# Shaping a nanobody against a Nostoc Nif11 domain protein

The target was a Nif11 domain-containing protein from an unclassified Nostoc.

Target sequence: MLSSFFTLAEEREKIFRNELIQYGVSSKKAVIAAKIIASGQSDELLSQEEIRIVKDARQKWSVRNKRYKP

Starting nanobody, numbered sequentially along the chain: QLQLQESGPGLVKPSETLSLTCTVSGGSISSLRYYWSWIRQPPGKGLEWIGHIFPEGPTNYNPSLKNRVTISVDTSKNQFSLKLSSVTAADTAVYYCARDGFATGRITSRGQGTLVTVSS

Computed backbone of the complex, before any changes:
């Protein structure tokens, strides 16, 4: 029942961040990538470094998530 | 509103290459939030995942199709494409393109589908 006190977005961000860490993204970069993806922030507002962090996370995520769930 | 539309020949001869294009409108194919998929449904059967692509990579394919499938992106046209080589009657299906959310891994939008029949 404690999960009813968290926003869906905050819970999804936490799950996603932890998933990225499990896939080999550093803790610092995983926090950054998960916040960017969860925030709805426009891609054009991101720095080049932030873009690199998200792209690295996509690479590592994709290697571990080869099995698509229908 | 985001829309995906499949286009390409509806009839393909055995041994030839099936080639489809998905045109994305109402949103950018280059968005960091999404990846792009091809899925098919043979007549009377369930959905089968073909593969997906993040623009600029990476790309992943269904292992059962891996040696016959290429998915590519043309960001200048806001399109992504499927090529499936050496087709047989087993490749007859309704083909769908789809957008998947990166954080969720779930389909957020799907095209109407296009029937491709493999026949002499």
């Amino acid at each position: 029942m404690l999960s009813s006190f968290f926003t869906l977005a905050e819970e999804r961000e936490k799950i996603f961040r932890n998933e990225l860490i499990q896939y080999g993204v550093s803790s610092k970069k995983a926090v950054i990538a998960a916040k960017i993806i969860a925030s709805g922030q426009s891609d054009e507002l991101l720095s080049q470094e932030e873009i690199r962090i998200v792209k690295d996370a996509r690479q590592k995520w994709s290697v571990r998530n080869k099995r698509y769930k229908p | 509103q985001l829309q995906l539309q499949e286009s390409g020949p509806g009839l393909v001869k055995p041994s030839e290459t099936l080639s489809l294009t998905c045109t994305v409108s109402g949103g950018s194919i280059s968005s960091l939030r999404y990846y792009w998929s091809w899925i098919r449904q043979p007549p009377g059967k369930g959905l089968e995942w073909i593969g997906h692509i993040f623009p600029e990579g990476p790309t992943n394919y269904n292992p059962s199709l891996k040696n016959r499938v290429t998915i590519s992106v043309d960001t200048s046209k806001n399109q992504f494409s499927l090529k499936l080589s050496s087709v047989t009657a087993a490749d007859t299906a309704v083909y769908y393109c789809a957008r998947d959310g990166f954080a969720t891994g779930r389909i957020t939008s799907r095209g109407q589908g296009t029937l491709v029949t493999v026949s002499s």

Every structure and binding effect described here was computed, and none was measured.

## CDR2 beside target K55 and R58

The first candidate put P55L into the binder's CDR2, replacing a proline whose backbone hydrogen-bonded to target R58. Its predicted affinity trailed far behind that of the baseline, the best design so far, which was still the starting nanobody. No reliable bound structure emerged. Proline restricts the backbone, so leucine may have cost the loop a useful shape.

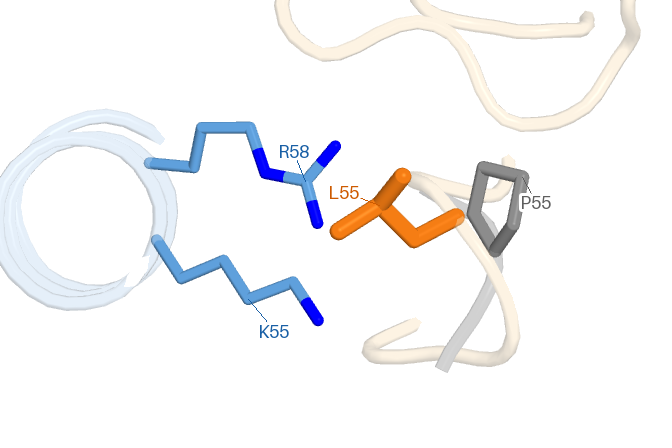
P55L laid onto the earlier pose near target K55 and R58, with the old side chain gray, the new one orange and target residues blue. Here and below, any dashes link polar atoms that lie close in one sampled model; some don't hold up in repeat predictions, and the text doesn't count them.

Next door, E56D shortened a binder glutamate that formed a salt bridge with target K55. The predicted outcome was a loss of affinity, and the variant could not be placed on the target with confidence. Aspartate keeps the charge but is one carbon shorter, which suggests that reach mattered here.

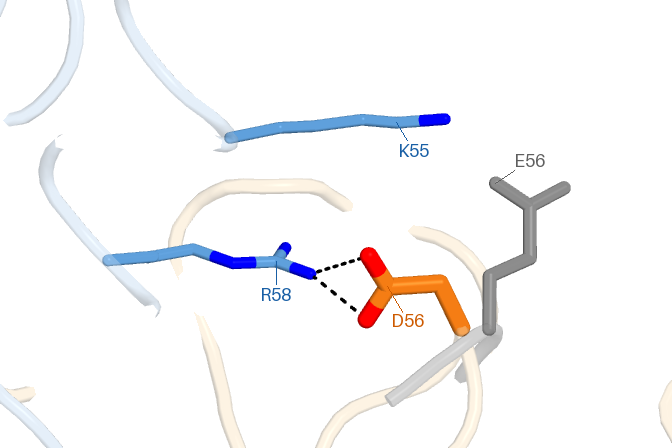
E56D with target K55 and R58.

## CDR3 and CDR1 at the margins of the site

I107T changed a CDR3 isoleucine that had no consistent contact with the target. The model indicated improved binding, and this candidate became the baseline. The threonine made no lasting contact at this stage either. Elsewhere, binder N60 gained a hydrogen bond to the backbone of target S62, while binder R33 lost one to the backbone of target I37. That trade did not readily explain the gain.

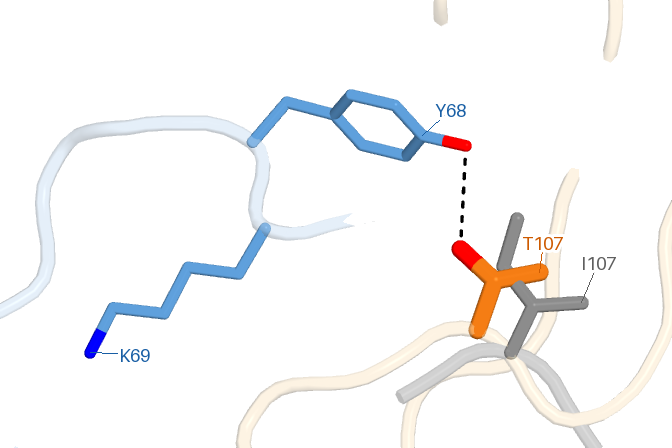
I107T with target Y68 and K69.

In CDR1, S31D replaced a serine that only grazed target D43. Placed in the baseline, it shifted predicted binding sharply for the worse and left no trustworthy pose. Repulsion between the new aspartate and target D43 was a plausible cause.

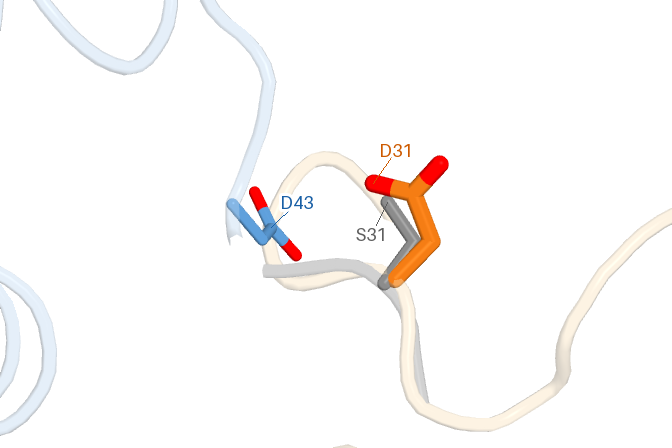
S31D laid onto the earlier pose beside target D43.

G101D added an acidic side chain to a CDR3 glycine with no regular partner on the target. The predicted affinity exceeded that of the baseline, and the mutation was kept. The aspartate found no steady partner either, but the pose moved. Binder P63 now packed against target Y68 and binder A103 against target A38, while binder R33 and W49 gave up some contacts. The benefit was probably indirect, perhaps through the shape of the loop.

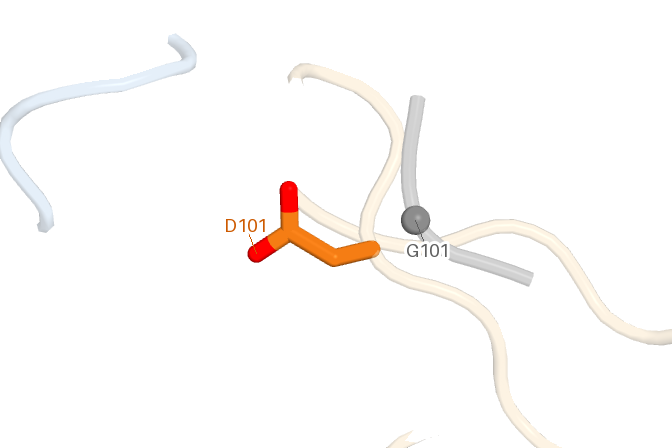
G101D, with no target residue near enough to draw.

D100G removed the side chain of the neighboring CDR3 aspartate, which also lacked a stable target contact. The prediction was a gain of affinity, so the baseline now carried I107T, G101D and D100G. The glycine did not engage the target, but binder R33 regained its bond to the backbone of target I37, and binder framework residues I39 and L47 settled against target Y68. A few other packing contacts disappeared. Glycine may have given CDR3 the room or flexibility to sit differently.

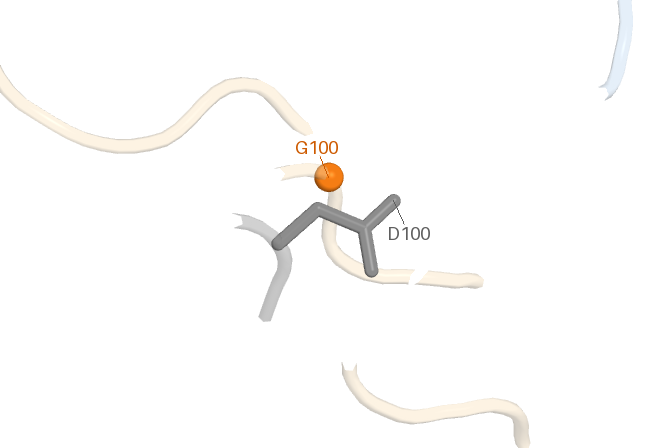
D100G, with no target residue near enough to draw.

## Loop contacts from target I37 to K69

P58L exchanged a CDR2 proline that rested against target R58 and Q59. The model showed severely impaired binding. Leucine touched the same residues, but the surrounding polar contacts were rearranged. The backbones of binder P55 and G57 lost their hydrogen bonds to target R58, and binder E56 moved its salt bridge from target K55 to target R58. The proline's value probably lay in positioning its neighbors.

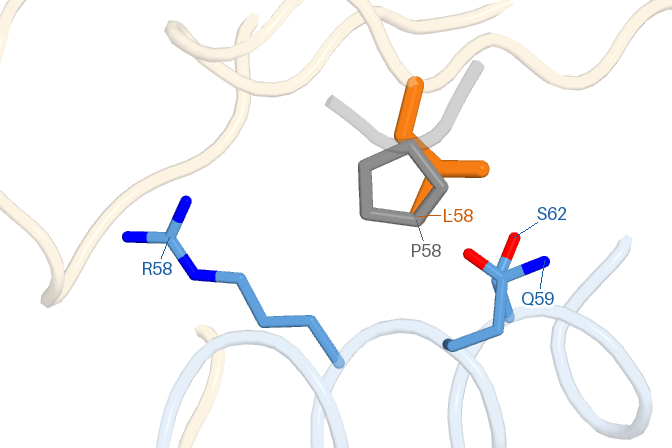
P58L with target R58, Q59 and S62.

T107M altered the CDR3 threonine, which by now packed against target Y68 and hydrogen-bonded to the backbone of target K69 through both its own backbone and its side chain. In the baseline, the mutation moved computed binding in an unfavorable direction. Methionine kept the packing but made neither hydrogen bond. It has no hydroxyl, and its length may also have disturbed the pairing of the backbones.

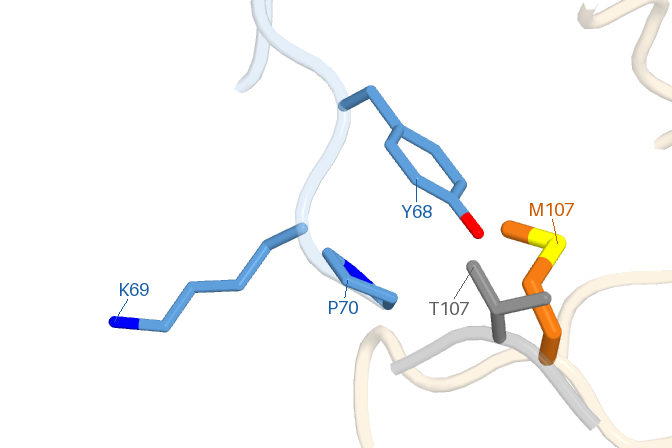
T107M with target Y68, K69 and P70.

R33M replaced the CDR1 arginine that donated a hydrogen bond to the backbone of target I37. The resulting affinity was predicted to fall short of the baseline's. Methionine lay against target G40 instead. Binder D101 gained a salt bridge with target R12, but the one between binder E56 and target K55 was lost. A nonpolar side chain cannot supply arginine's hydrogen bond, which may have helped hold CDR1 in place.

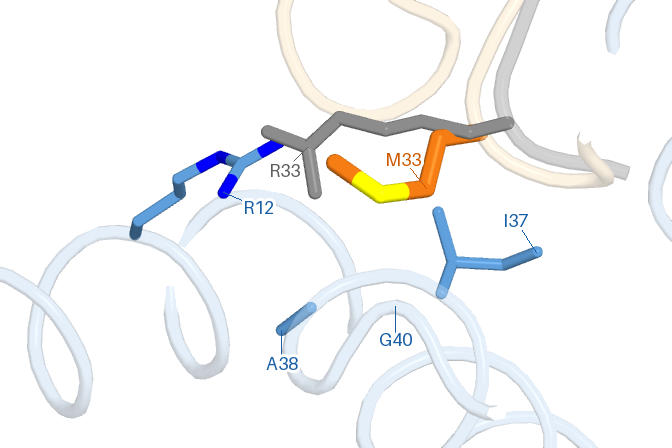
R33M with target R12, I37, A38 and G40.

T107I restored the binder's original isoleucine in place of the threonine that engaged target Y68 and K69. The predicted result was lower affinity. Isoleucine preserved both the packing on target Y68 and the backbone pairing with target K69, but lacked the side-chain hydrogen bond. Binder R110 also lost its bond to target Y68. Since threonine and isoleucine are both branched near the backbone, the comparison pointed to the hydroxyl as the useful feature.

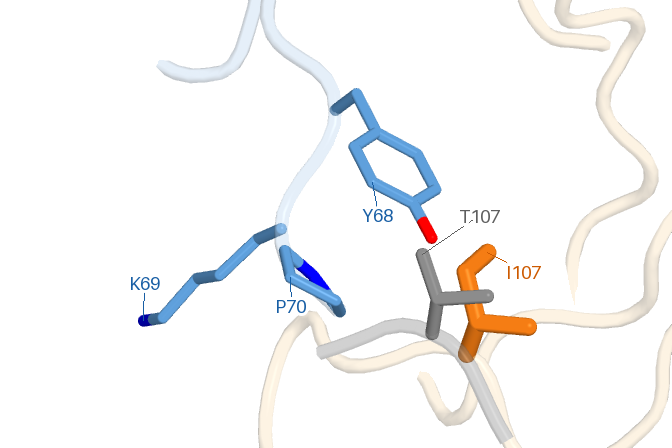
T107I with target Y68, K69 and P70.

G105D changed a CDR3 glycine that lightly brushed target W61 and K69. Modelled binding was heavily impaired. The aspartate packed against both residues and even formed a salt bridge with the lysine, but binder R33 and P55 lost their hydrogen bonds to target I37 and R58, respectively. Fitting a side chain here may have strained the wider interface by more than the new charge pair could repay.

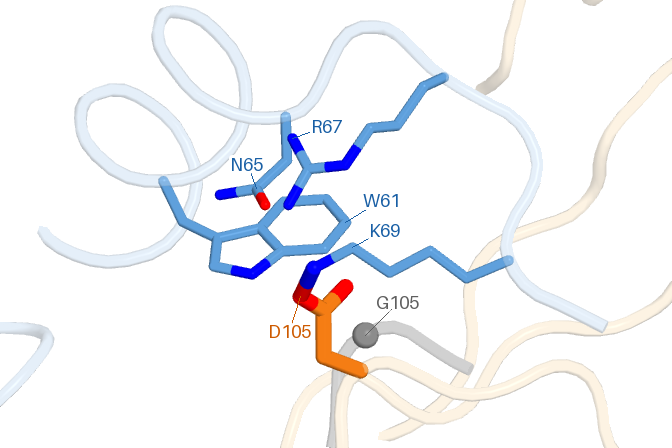
G105D with target W61, N65, R67 and K69.

## The aromatic residues around target W61

F102N replaced the CDR3 phenylalanine that nestled among target F16, L20, I37, A57, R58 and W61. Introduced into the baseline, it made predicted binding far weaker, and no convincing complex was found. A small polar amide presumably could not fill this largely hydrophobic patch as the aromatic ring had.

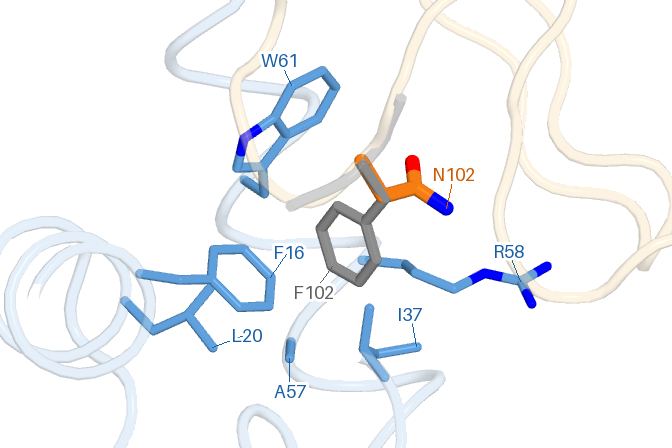
F102N laid onto the earlier pose among target F16, L20, I37, A57, R58 and W61.

Y35L swapped out a CDR1 tyrosine that leaned on target W61. Its computed affinity was below the baseline's. Leucine still reached the tryptophan, but the pose shifted. Binder S31 and L32 gained backbone hydrogen bonds to target R58, while binder I39 and L47 left target Y68 and binder R33 lost its bond to target I37. The tyrosine ring may have helped set the angle at which the nanobody docked.

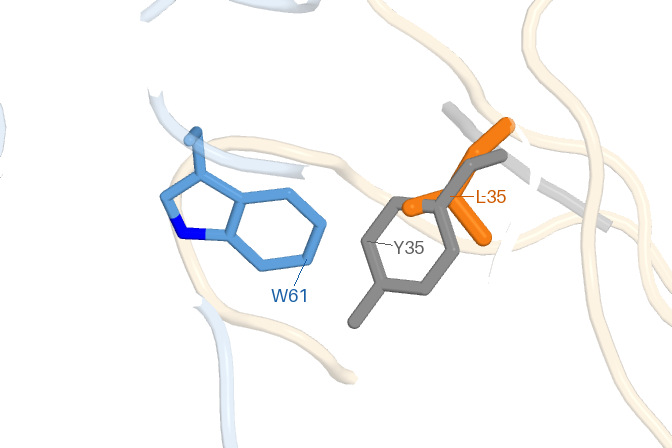
Y35L with target W61.

## Around target D43 and R58, and the base of CDR3

G57D changed a CDR2 glycine whose backbone hydrogen-bonded to target R58. The predicted outcome was a gain of affinity, and the mutation joined the baseline. Aspartate formed a salt bridge with that arginine, which also gained a hydrogen bond with the backbone of binder L32. Binder P55 lost its bond to the arginine, and binder P58 stopped packing against target R58 and Q59. The charge pair probably outweighed those losses.

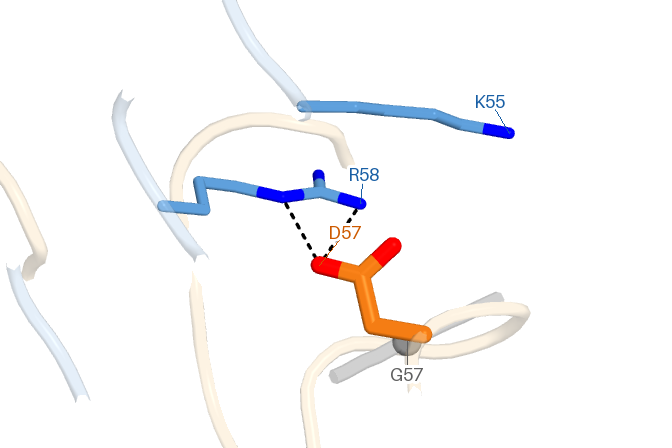
G57D with target K55 and R58.

S31H revisited the CDR1 serine, then in glancing contact with target D43 and R58. The model showed essentially unaltered binding, so serine stayed. Histidine only skimmed target D43, and binder L32 lost its packing against target V54. That a larger residue was tolerated suggested that the earlier trouble with aspartate came from charge more than size.

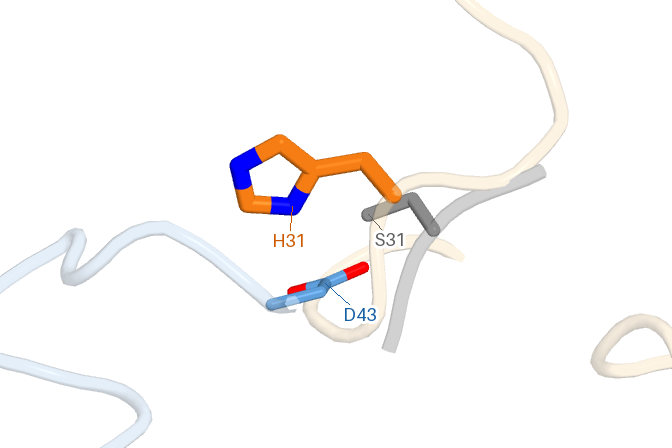
S31H beside target D43.

G100I put a branched side chain on the CDR3 glycine, which still had no persistent target contact. Added to the baseline, it shifted predicted binding steeply downward. Isoleucine made no steady contact itself, yet others were reshuffled: binder L32 lost its backbone bond to target R58, and binder L47 left target Y68, while some new packing appeared. With glycine favored over both aspartate and isoleucine, the loop seemed to need space or backbone freedom here.

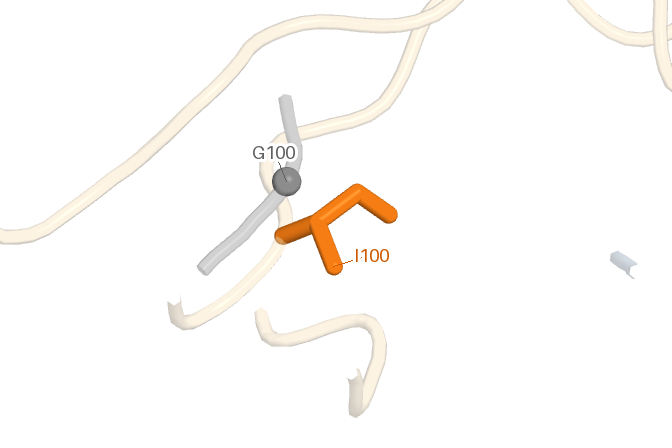
G100I, with no target residue near enough to draw.

L32H replaced a CDR1 leucine that packed against target D43 and V54, and whose backbone hydrogen-bonded to target D43 and R58. The expected affinity trailed that of the baseline. Histidine hydrogen-bonded to target D43 and touched target L46 and V54, but the backbone bonds were gone, as was the salt bridge from binder E56 to target K55. This fairly polar ring may have been a poorer match for its nonpolar neighbors.

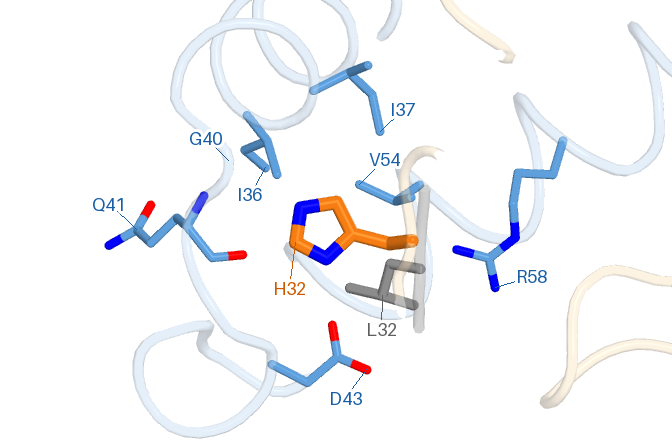
L32H with nearby target residues including D43, V54 and R58.

L32Y changed the same binder leucine, with its contacts to target D43, V54 and R58. The prediction was no appreciable change in affinity, and leucine was retained. Tyrosine kept the backbone bond to target D43 and spread across target D43, L46, I51, V54 and R58. Meanwhile, binder R33 lost its packing against target I37, and binder F102 lost target L20. The broader local packing may have been offset by these losses.

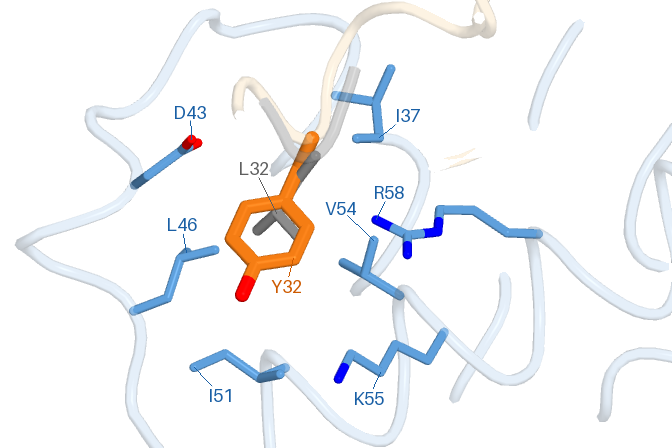
L32Y with nearby target residues including D43, L46, I51, V54 and R58.

## The whole interface

The best design carried G57D, D100G, G101D and I107T. It was predicted to bind far better than the starting nanobody, and its interface was modelled with confidence.

Final sequence: QLQLQESGPGLVKPSETLSLTCTVSGGSISSLRYYWSWIRQPPGKGLEWIGHIFPEDPTNYNPSLKNRVTISVDTSKNQFSLKLSSVTAADTAVYYCARGDFATGRTTSRGQGTLVTVSS

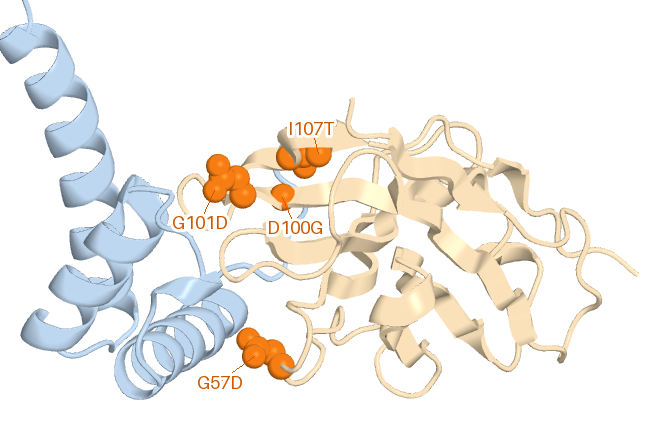
The final complex, with the target pale blue, the binder pale orange and the side chains that differ from the start as orange spheres.

The predictions favored an aromatic center, with binder F102 in the hydrophobic patch formed by target F16, L20, I37 and W61, and binder Y35 against the same tryptophan. In CDR2 they favored acids of suitable reach, pairing binder E56 with target K55 and binder D57 with target R58, flanked by prolines at 55 and 58. In CDR1 they preferred arginine at 33 for its bond to the target backbone, and leucine or tyrosine at 32.

At the target's C-terminal end, the preferred residue at binder position 107 was threonine, whose hydroxyl could bond to the backbone of target K69. Binder framework residues I39, L47, W49 and R110 also met target Y68, though they were never varied. Glycine at binder position 100 and aspartate at 101 appeared to help indirectly.

The predictions argued against an acid at binder position 31 beside target D43, against giving up the CDR2 prolines or the central aromatic rings, and against the side chains tried in place of glycine at 100 and 105. They favored a new local contact only when the rest of the interface could accommodate it.